Student: A phenylalanine on one helix of this target, a GIY-YIG nuclease family protein from Bacteroidota, nestles among several side chains of a nanobody.

The target is: MPCFTYILFSTRLNLFYVGVTNNIEKRLIEHNKFASCFTSTGVPWTLLWSTSKTDRKSAERLESRLKNLTRKRKIEFMIKYKDGISQELSIKILNQLM

The starting nanobody is: QVQLQESGGGLVQAGGSLRLSCAASGRTLSLFDMGWFRQAPGKEREFVTAISSRDGSTNYADSVKGRFTISRDNAKNTAYLQMNSLKPEDTAVYYCAGLGPSPKNRDTAEIYWGQGTQVTVSS

A model of the two together, with the target as the first chain:
């Protein structure tokens, strides 16, 4: 089974999250249940970036590297490896954070 | 690092109540979204409830709404899960979780997990 390294961002917390999973959709739902706001307008965690790896150890090595990057360097990384950017909302968020 | 320690699990008859506690050490819980998850044998870990660090808003899985209440006591650095009207299907290992900024990289969130506490509801 492929394993994914991924980067989320929460506008509510103003924080990135870096993780590894074999099912990004399920993991995103779990993260968002933590940050349930009873507002009509926000998703607490947005998927910004992901890449697949052939095994969990490779995904975890990338996770560790990304966790240690500063905010600026995380943004630079995602822009450099733009094939991993997930959606139009992700691009808008990255532009606002720059 | 943050360490989370659950307590309060045990054996209870259906219809009974239990209160789980999750004590934190290392950092204050006031910065963390706190939650409870559970895992029954042979099943995946599932979301039960969470409480927001910012405004105290809560979220509950449909299966526990009206029966379970999450709360926190910042003075004691502890989160709680009050479980009422317990059913046999509530039997699981209950895990406390906290989500908040990493001490080593404040731009990155981490999830911290407790070791779990067993809750068994007999019919």
């Amino acid at each position: 089974m492929p394993c994914f390294t991924y980067i989320l961002f929460s506008t509510r917390l103003n924080l990135f999250y870096v993780g590894v999973t074999n099912n990004i959709e399920k993991r995103l739902i779990e993260h968002n249940k933590f940050a349930s706001c009873f507002t009509s307008t926000g998703v607490p965690w947005t998927l910004l970036w992901s890449t697949s790896k052939t095994d969990r150890k490779s995904a975890e090595r990338l996770e560790s590297r990304l966790k240690n990057l500063t905010r600026k360097r995380k943004i630079e990384f995602m822009i450099k490896y733009k094939d991993g950017i997930s959606q139009e909302l992700s691009i808008k968020i990255l532009n606002q954070l720059m | 690092q943050v360490q989370l320690q659950e307590s309060g699990g045990g054996l209870v008859q259906a219809g009974g109540s239990l209160r789980l506690s999750c004590a934190a050490s290392g950092r204050t819980l006031s910065l963390f979204d706190m939650g409870w998850f559970r895992q029954a044998p042979g099943k995946e870990r599932e979301f039960v409830t969470a409480i927001s660090s910012r405004d105290g808003s809560t979220n509950y899985a449909d299966s526990v709404k009206g029966r379970f209440t999450i709360s926190r006591d910042n003075a004691k650095n502890t989160a709680y899960l009050q479980m009422n009207s317990l059913k046999p299907e509530d039997t699981a290992v209950y895990y406390c979780a906290g989500l908040g900024p990493s001490p080593k990289n404040r731009d990155t969130a981490e999830i911290y997990w407790g070791q779990g506490t067993q809750v068994t509801v007999s019919s």

How do they meet?

Tutor: All structures and binding outcomes here are computed, not measured. Numbering runs sequentially along each chain, without an antibody scheme. That ring, target Phe34, lies against binder Phe37, Ala50 and Ala97. The binder's CDR3 loop pairs its backbone with target Phe16, while binder Asp33 and Glu44 form salt bridges with target Arg12 and Lys26. Each step makes substitutions in the baseline, the best binder so far.

Student: Would Leu99→Val/Ala109→Leu, in CDR3, hurt binding?

Tutor: No, likely no real effect, so the baseline stays. Val99 trades target Trp45 for Phe34 and Phe38. Leu109 keeps target Phe16 and Trp45 but leaves Leu15. The pose shifts, exchanging bonds to target Arg12 for bonds to Ser40, so gains may offset losses.

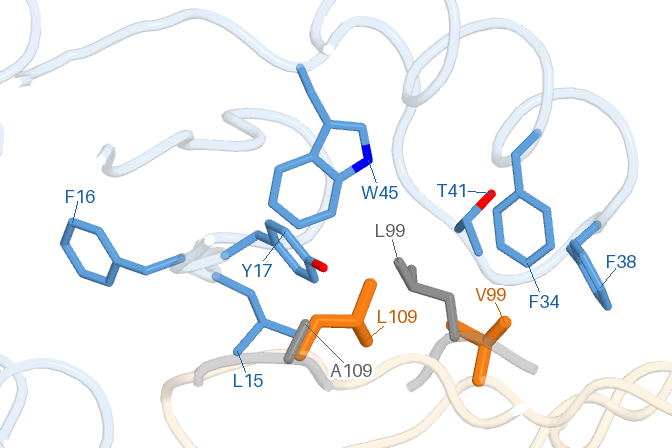
Leu99→Val/Ala109→Leu near target Phe16, Phe34 and Trp45, with old side chains gray, new ones orange and target residues blue. Throughout, dashed lines are the polar contacts of just the one model drawn; only those that persist from model to model count as bonds in the text.

Student: Would ordering Ala97→Asn/Leu99→Phe give me a better binder?

Tutor: No, an equivalent one is predicted. Asn97 meets target Phe34 as alanine does, and Phe99 adds target Leu13 and Phe34 to Trp45. The extra packing brings no net benefit.

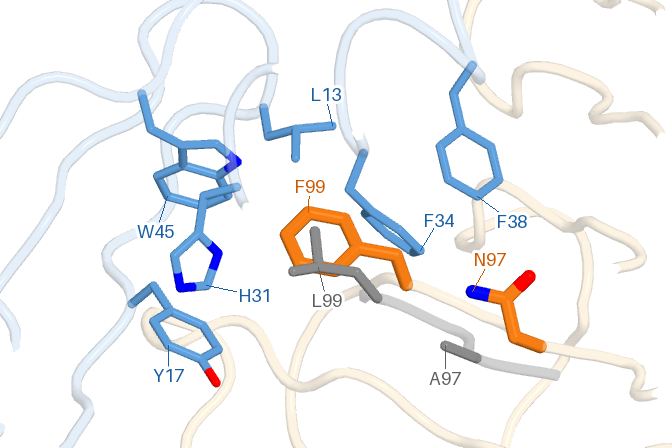
Ala97→Asn/Leu99→Phe near target Leu13, Phe34 and Trp45.

Student: Is Ser53→Trp/Thr108→Pro stronger than the baseline?

Tutor: No, it's predicted to be far weaker, with no reliable pose. Ser53 in CDR2 has no steady partner, but Thr108 in CDR3 hydrogen-bonds to target Lys74. Proline lacks that hydroxyl and could distort the neighboring backbone pairing, though tryptophan may contribute.

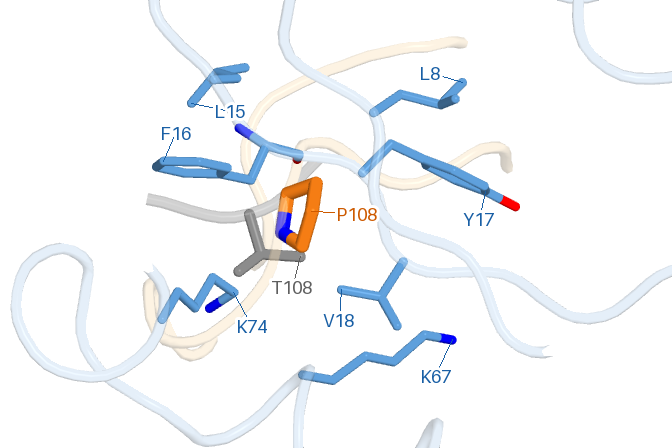
Thr108→Pro, laid onto the baseline pose, near target Phe16 and Lys74.

Student: Is Thr58→Tyr/Ala97→Ile neutral for binding?

Tutor: Yes, neutral as modelled. Position 58 in CDR2 gives up only a faint touch on target Ser36, and position 97 swaps one target ring, Phe34, for another, Phe38.

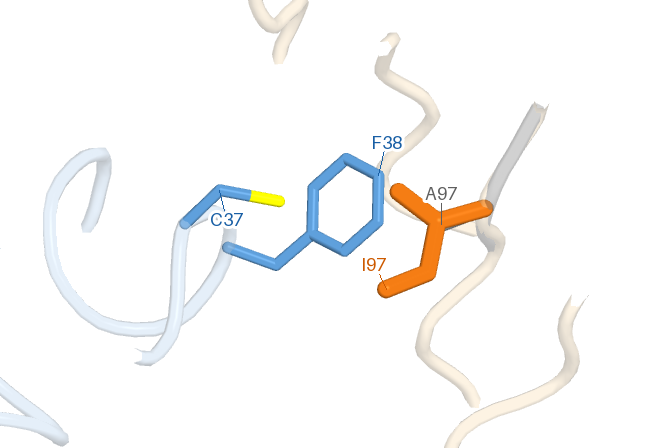
Ala97→Ile near target Cys37 and Phe38, with the old binder laid onto the new pose.

Student: Would Ser52→Arg/Ser53→Leu/Ile111→Pro hurt?

Tutor: No, little effect is expected. In CDR2, Arg52 reaches target Phe34 and Ser40 but puts positive charge near Arg12, which serine only grazes. Position 53 stays free. Pro111 keeps target Tyr17 and adds Phe38. The binder shifts and loses its bonds to target Arg12, perhaps cancelling the gains.

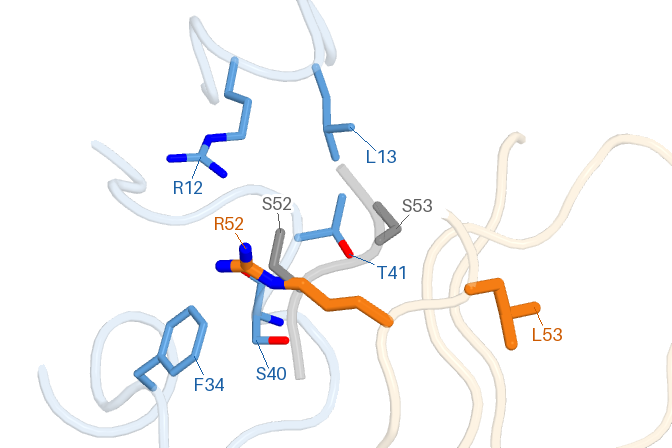
Ser52→Arg/Ser53→Leu near target Arg12, Phe34 and Ser40.

Student: Would Asn59→Ser/Leu99→Trp/Asp107→Asn give me a better binder?

Tutor: No, a far worse one is predicted, and its placement is uncertain. Three contacts are at stake: Asn59 with the backbone of target Lys33, Leu99 with target Trp45, and Asp107 with target Phe16 and Arg71. No single substitution can be blamed.

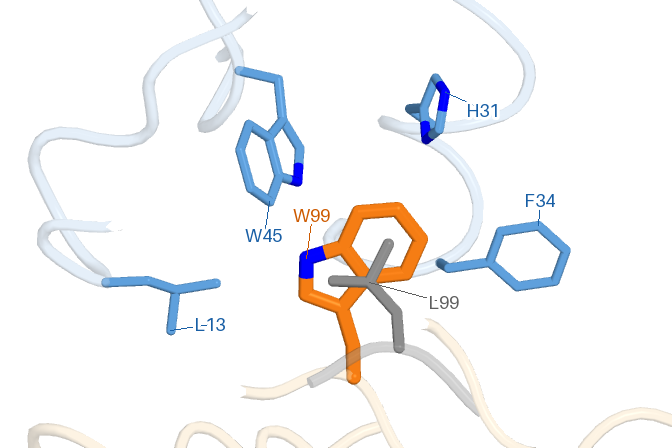
Leu99→Trp near target Phe34 and Trp45.

Student: Is Gly35→Phe/Thr108→Pro a stronger binder?

Tutor: No, far weaker by prediction, without a dependable pose. Gly35 in CDR1 just brushes target Phe34, so a ring may not fit there. Proline again removes the hydroxyl that bonds to target Lys74.

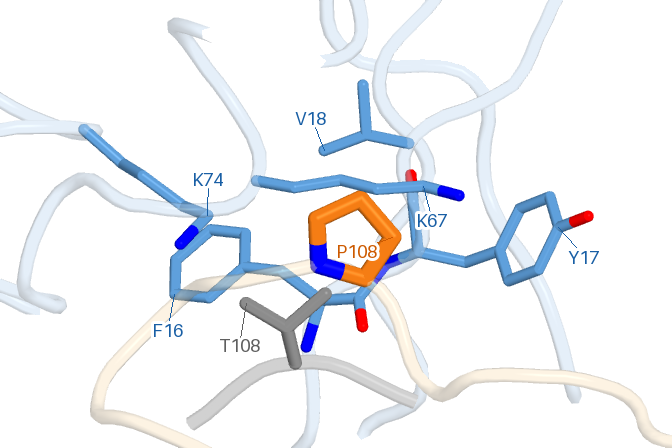
Thr108→Pro, laid onto the baseline pose, near target Lys67 and Lys74.

Student: Is Gly35→Leu/Gly100→Phe/Ala109→Met neutral?

Tutor: No, it's computed to be highly detrimental, and no trustworthy pose emerges. Gly100 has no steady contact, but Gly35 borders target Phe34, and Ala109 rests on target Leu15 and Trp45. Enlarging all three may crowd the interface.

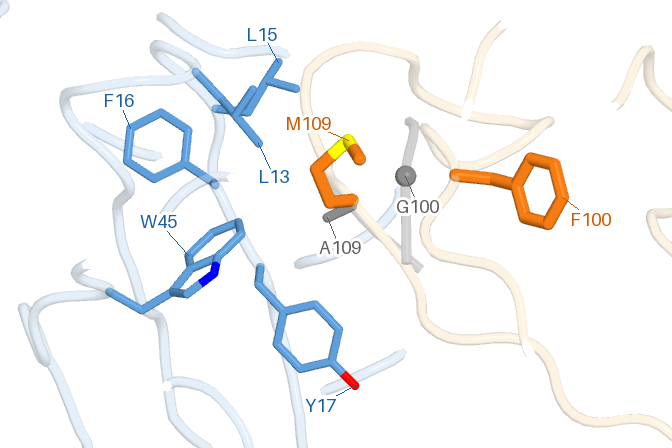
Gly100→Phe/Ala109→Met near target Leu15, Phe16 and Trp45.

Student: Would Gly100→Ala/Ile111→Trp, in CDR3, hurt?

Tutor: No, it's predicted to help, actually, and both enter the baseline. Where isoleucine meets only target Tyr17, tryptophan also reaches Phe34 and His31, hydrogen-bonding to the latter. Binder Arg45 gains a salt bridge with target Glu30, though it nears positive Arg27, and binder Ala97 leaves target Phe34. The broad ring plausibly suits these aromatics, but Ala100, with no steady contact, might help by stiffening the loop.

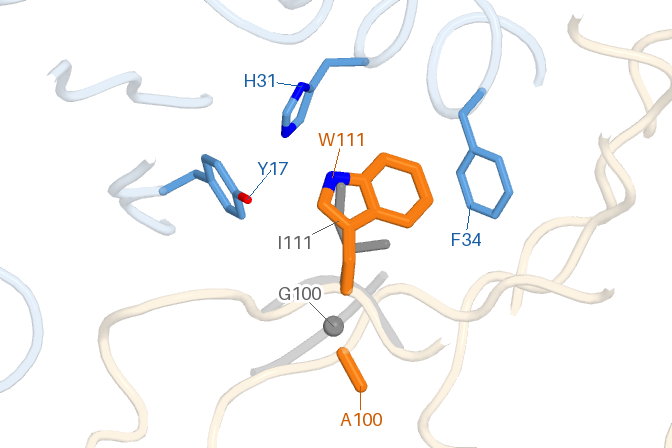
Gly100→Ala/Ile111→Trp near target Tyr17, His31 and Phe34.

Student: Would ordering Gly35→Leu/Leu99→Val/Pro101→Leu improve on that?

Tutor: No, expect a far worse binder, with no convincing placement. Baseline Leu99 lies against target Phe34 and Trp45, and Pro101 against target Leu15. Disturbing those could matter, as could bulk replacing Gly35.

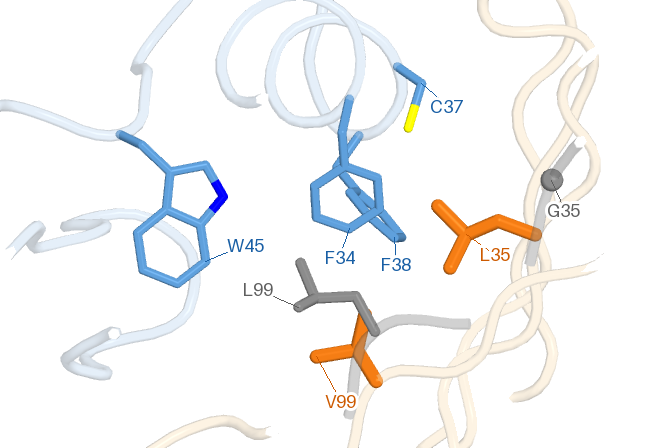
Gly35→Leu/Leu99→Val near target Phe34, Phe38 and Trp45.

Student: Is Gly35→Asp/Leu99→Ile/Asp107→Glu stronger than the baseline?

Tutor: No, it's modelled as far weaker. The pose shifts, and Ile99 keeps target Trp45 but loses Phe34, while Glu107 retains target Phe16 and Arg71. Asp35 puts a charge beside the nonpolar ring of target Phe34, which may be costly.

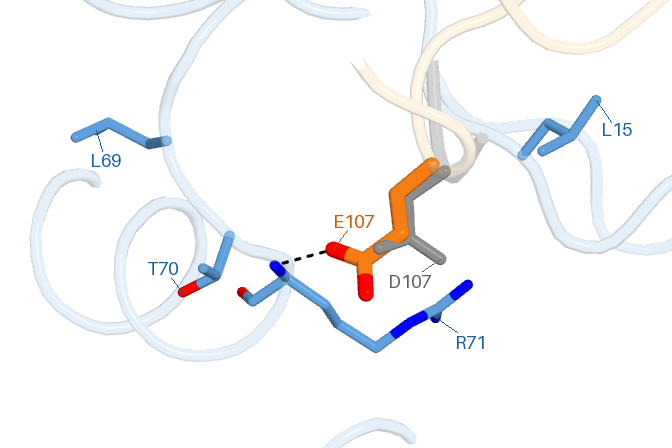
Asp107→Glu near target Leu15 and Arg71.

Student: Is Phe32→Tyr/Ser57→Gly/Trp111→Ile neutral?

Tutor: No, it's predicted to be beneficial, and becomes the baseline. In CDR1, Phe32 has no steady partner, whereas Tyr32 settles on target Leu13 and Leu15. In CDR2, Gly57 gives up a hydrogen bond to the backbone of target Cys37. Restored Ile111 keeps only target Tyr17, and binder Ala97 regains target Phe34. Covering the leucines may explain the gain, though nothing isolates it. Tryptophan at 111 is evidently dispensable here.

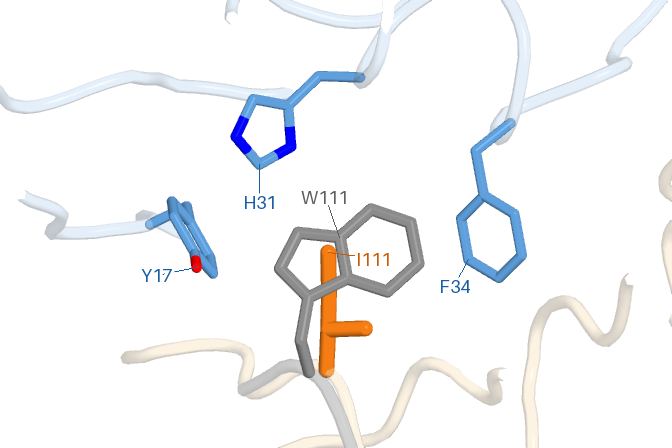
Trp111→Ile near target Tyr17, His31 and Phe34.

Student: Would Arg106→Pro/Thr108→Val/Glu110→Asp, all in CDR3, hurt?

Tutor: Yes, it's predicted to hurt. Positions 106 and 110 make little contact before or after. Valine resembles threonine in shape but lacks its hydroxyl, so the hydrogen bond to target Lys74 gives way to packing against Lys67, possibly a poor trade.

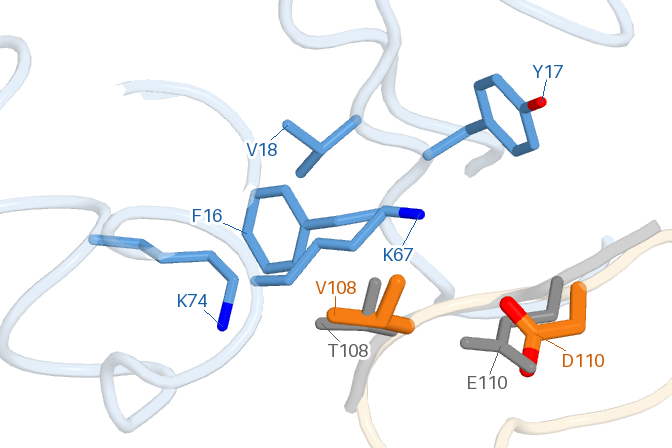
Thr108→Val/Glu110→Asp near target Lys67 and Lys74.

Student: Would Ala50→Ser/Arg54→Tyr, in CDR2, give me a better binder?

Tutor: No, a far worse one is expected. Ser50 stays on target Phe34 and adds a hydrogen bond to the Lys33 backbone, while position 54 remains peripheral. Binder Tyr32 loses target Leu13, and binder Phe47 loses target Phe34. Polarity beside that ring may be unwelcome, but the contacts hardly explain so large a drop.

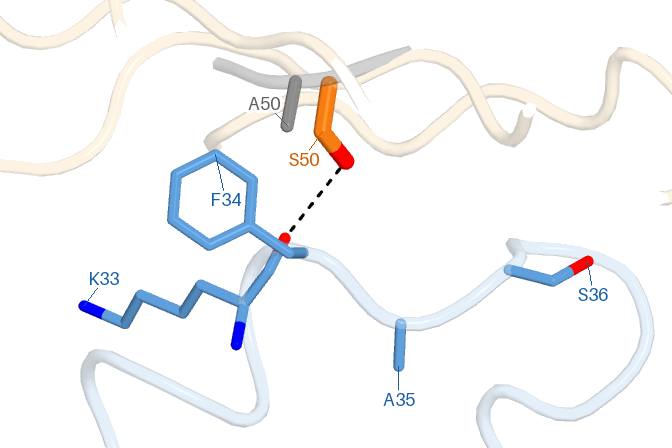
Ala50→Ser near target Lys33 and Phe34.

Student: Is Leu29→Asp/Thr108→Val/Glu110→Asp stronger?

Tutor: No, it's computed to be far weaker. Asp110 gains a salt bridge with target Lys67, yet Val108 again forfeits target Lys74. Position 29 in CDR1 has no steady contact either way, but a charge could unsettle that loop, whose Asp33 slips off target Phe34 and Ala35.

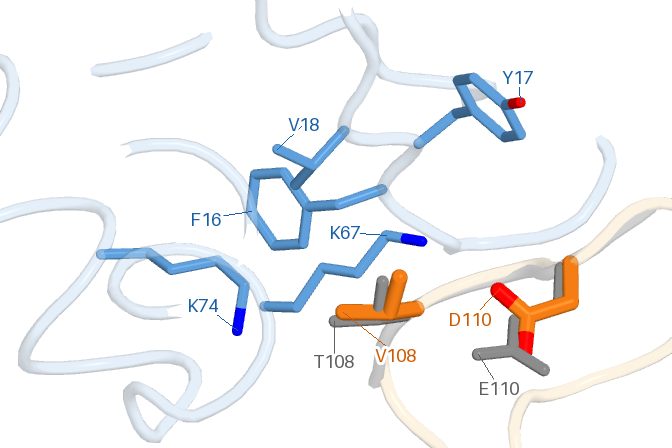
Thr108→Val/Glu110→Asp near target Tyr17, Lys67 and Lys74.

Student: Is Tyr32→Leu/Asp33→Asn/Ala50→Val neutral?

Tutor: No, it's predicted to be detrimental. Leu32 keeps target Leu13 but loses Leu15. Uncharged Asn33 gives up the salt bridge with target Arg12, bonding to the Phe34 backbone instead, and Val50 still meets that residue. The lost coverage and charge pairing are plausible causes.

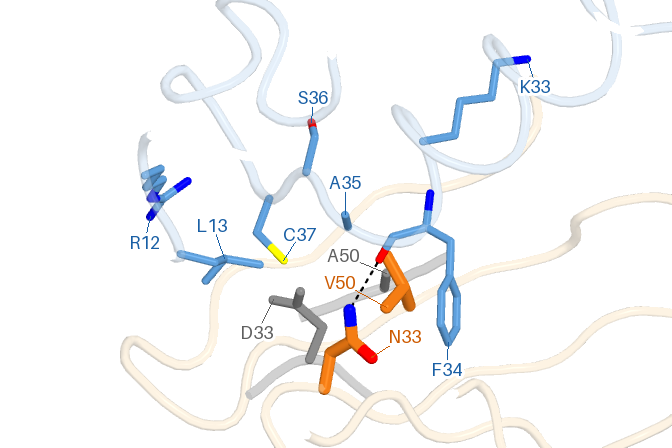
Asp33→Asn/Ala50→Val near target Arg12 and Phe34.

Student: Would Tyr32→Phe/Asp55→Gln/Leu99→Ile hurt?

Tutor: Yes, it's predicted to hurt badly. Yet Phe32 still covers target Leu13 and Leu15, Gln55 in CDR2 loses only glancing contacts with target Cys37 and Phe38, and Ile99 sits more firmly on target Phe34 and Trp45. The contacts don't explain this result.

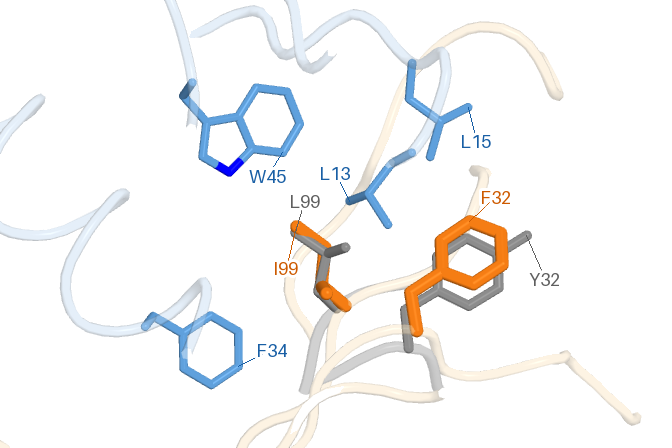
Tyr32→Phe/Leu99→Ile near target Leu13, Leu15, Phe34 and Trp45.

Student: Would ordering Ser52→Arg/Leu99→Pro/Asn105→Trp give me a better binder?

Tutor: No, a far worse one, as modelled. Positions 52 and 99 trade light touches for packing on target Cys37 and Phe38, respectively. In CDR3, Asn105 hydrogen-bonds to the backbone of target Lys67 and Leu69; tryptophan instead lies along Asn68 to Thr70 and pairs backbones with Arg71. The binder shifts, pulling its CDR1 from target Arg12, Leu13 and Leu15, which may outweigh the new contacts.

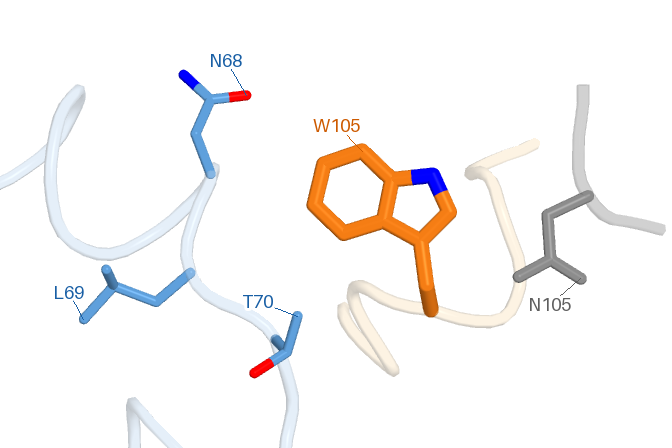
Asn105→Trp near target Asn68, Leu69 and Thr70, with the old binder laid onto the new pose.

Student: Which design is best overall?

Tutor: The one carrying Phe32→Tyr/Ser57→Gly/Gly100→Ala. It is predicted to bind far better than the start, with moderate confidence in its interface.

Its sequence is: QVQLQESGGGLVQAGGSLRLSCAASGRTLSLYDMGWFRQAPGKEREFVTAISSRDGGTNYADSVKGRFTISRDNAKNTAYLQMNSLKPEDTAVYYCAGLAPSPKNRDTAEIYWGQGTQVTVSS

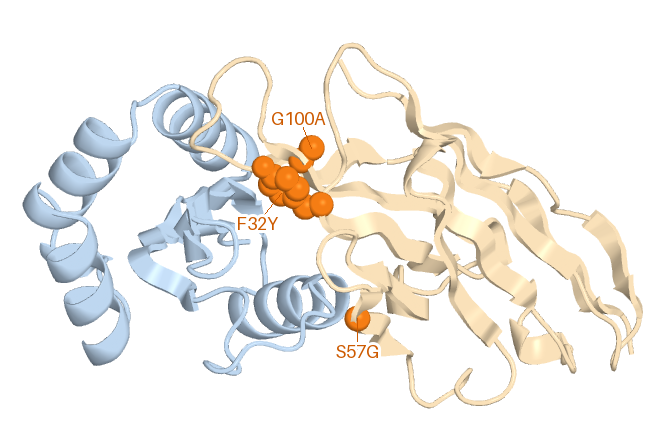
The final complex, with the target pale blue, the binder pale orange and side chains that differ from the start as orange spheres.

Student: So what does this target want from a binder?

Tutor: The predictions favor a nonpolar cradle for target Phe34, built from binder Phe37, Phe47, Ala50 and Ala97, plus binder Tyr32 over target Leu13 and Leu15. Complementary charges surround it: binder Asp33, Glu44 and Arg45 face target Arg12, Lys26 and Glu30. In CDR3, positions 107 and 109 pair backbones with target Phe16, Asn105 and Thr108 supply hydrogen bonds, and a hydrophobic residue at 111 covers target Tyr17.

Binder positions 97 and 111 tolerate some variety. The predictions disfavor designs that replace Gly35 or Ala50, remove the Thr108 hydroxyl or neutralize Asp33, although each of those substitutions comes with others, so the individual warnings are inferences. Above all, avoid adding packing at the expense of this network.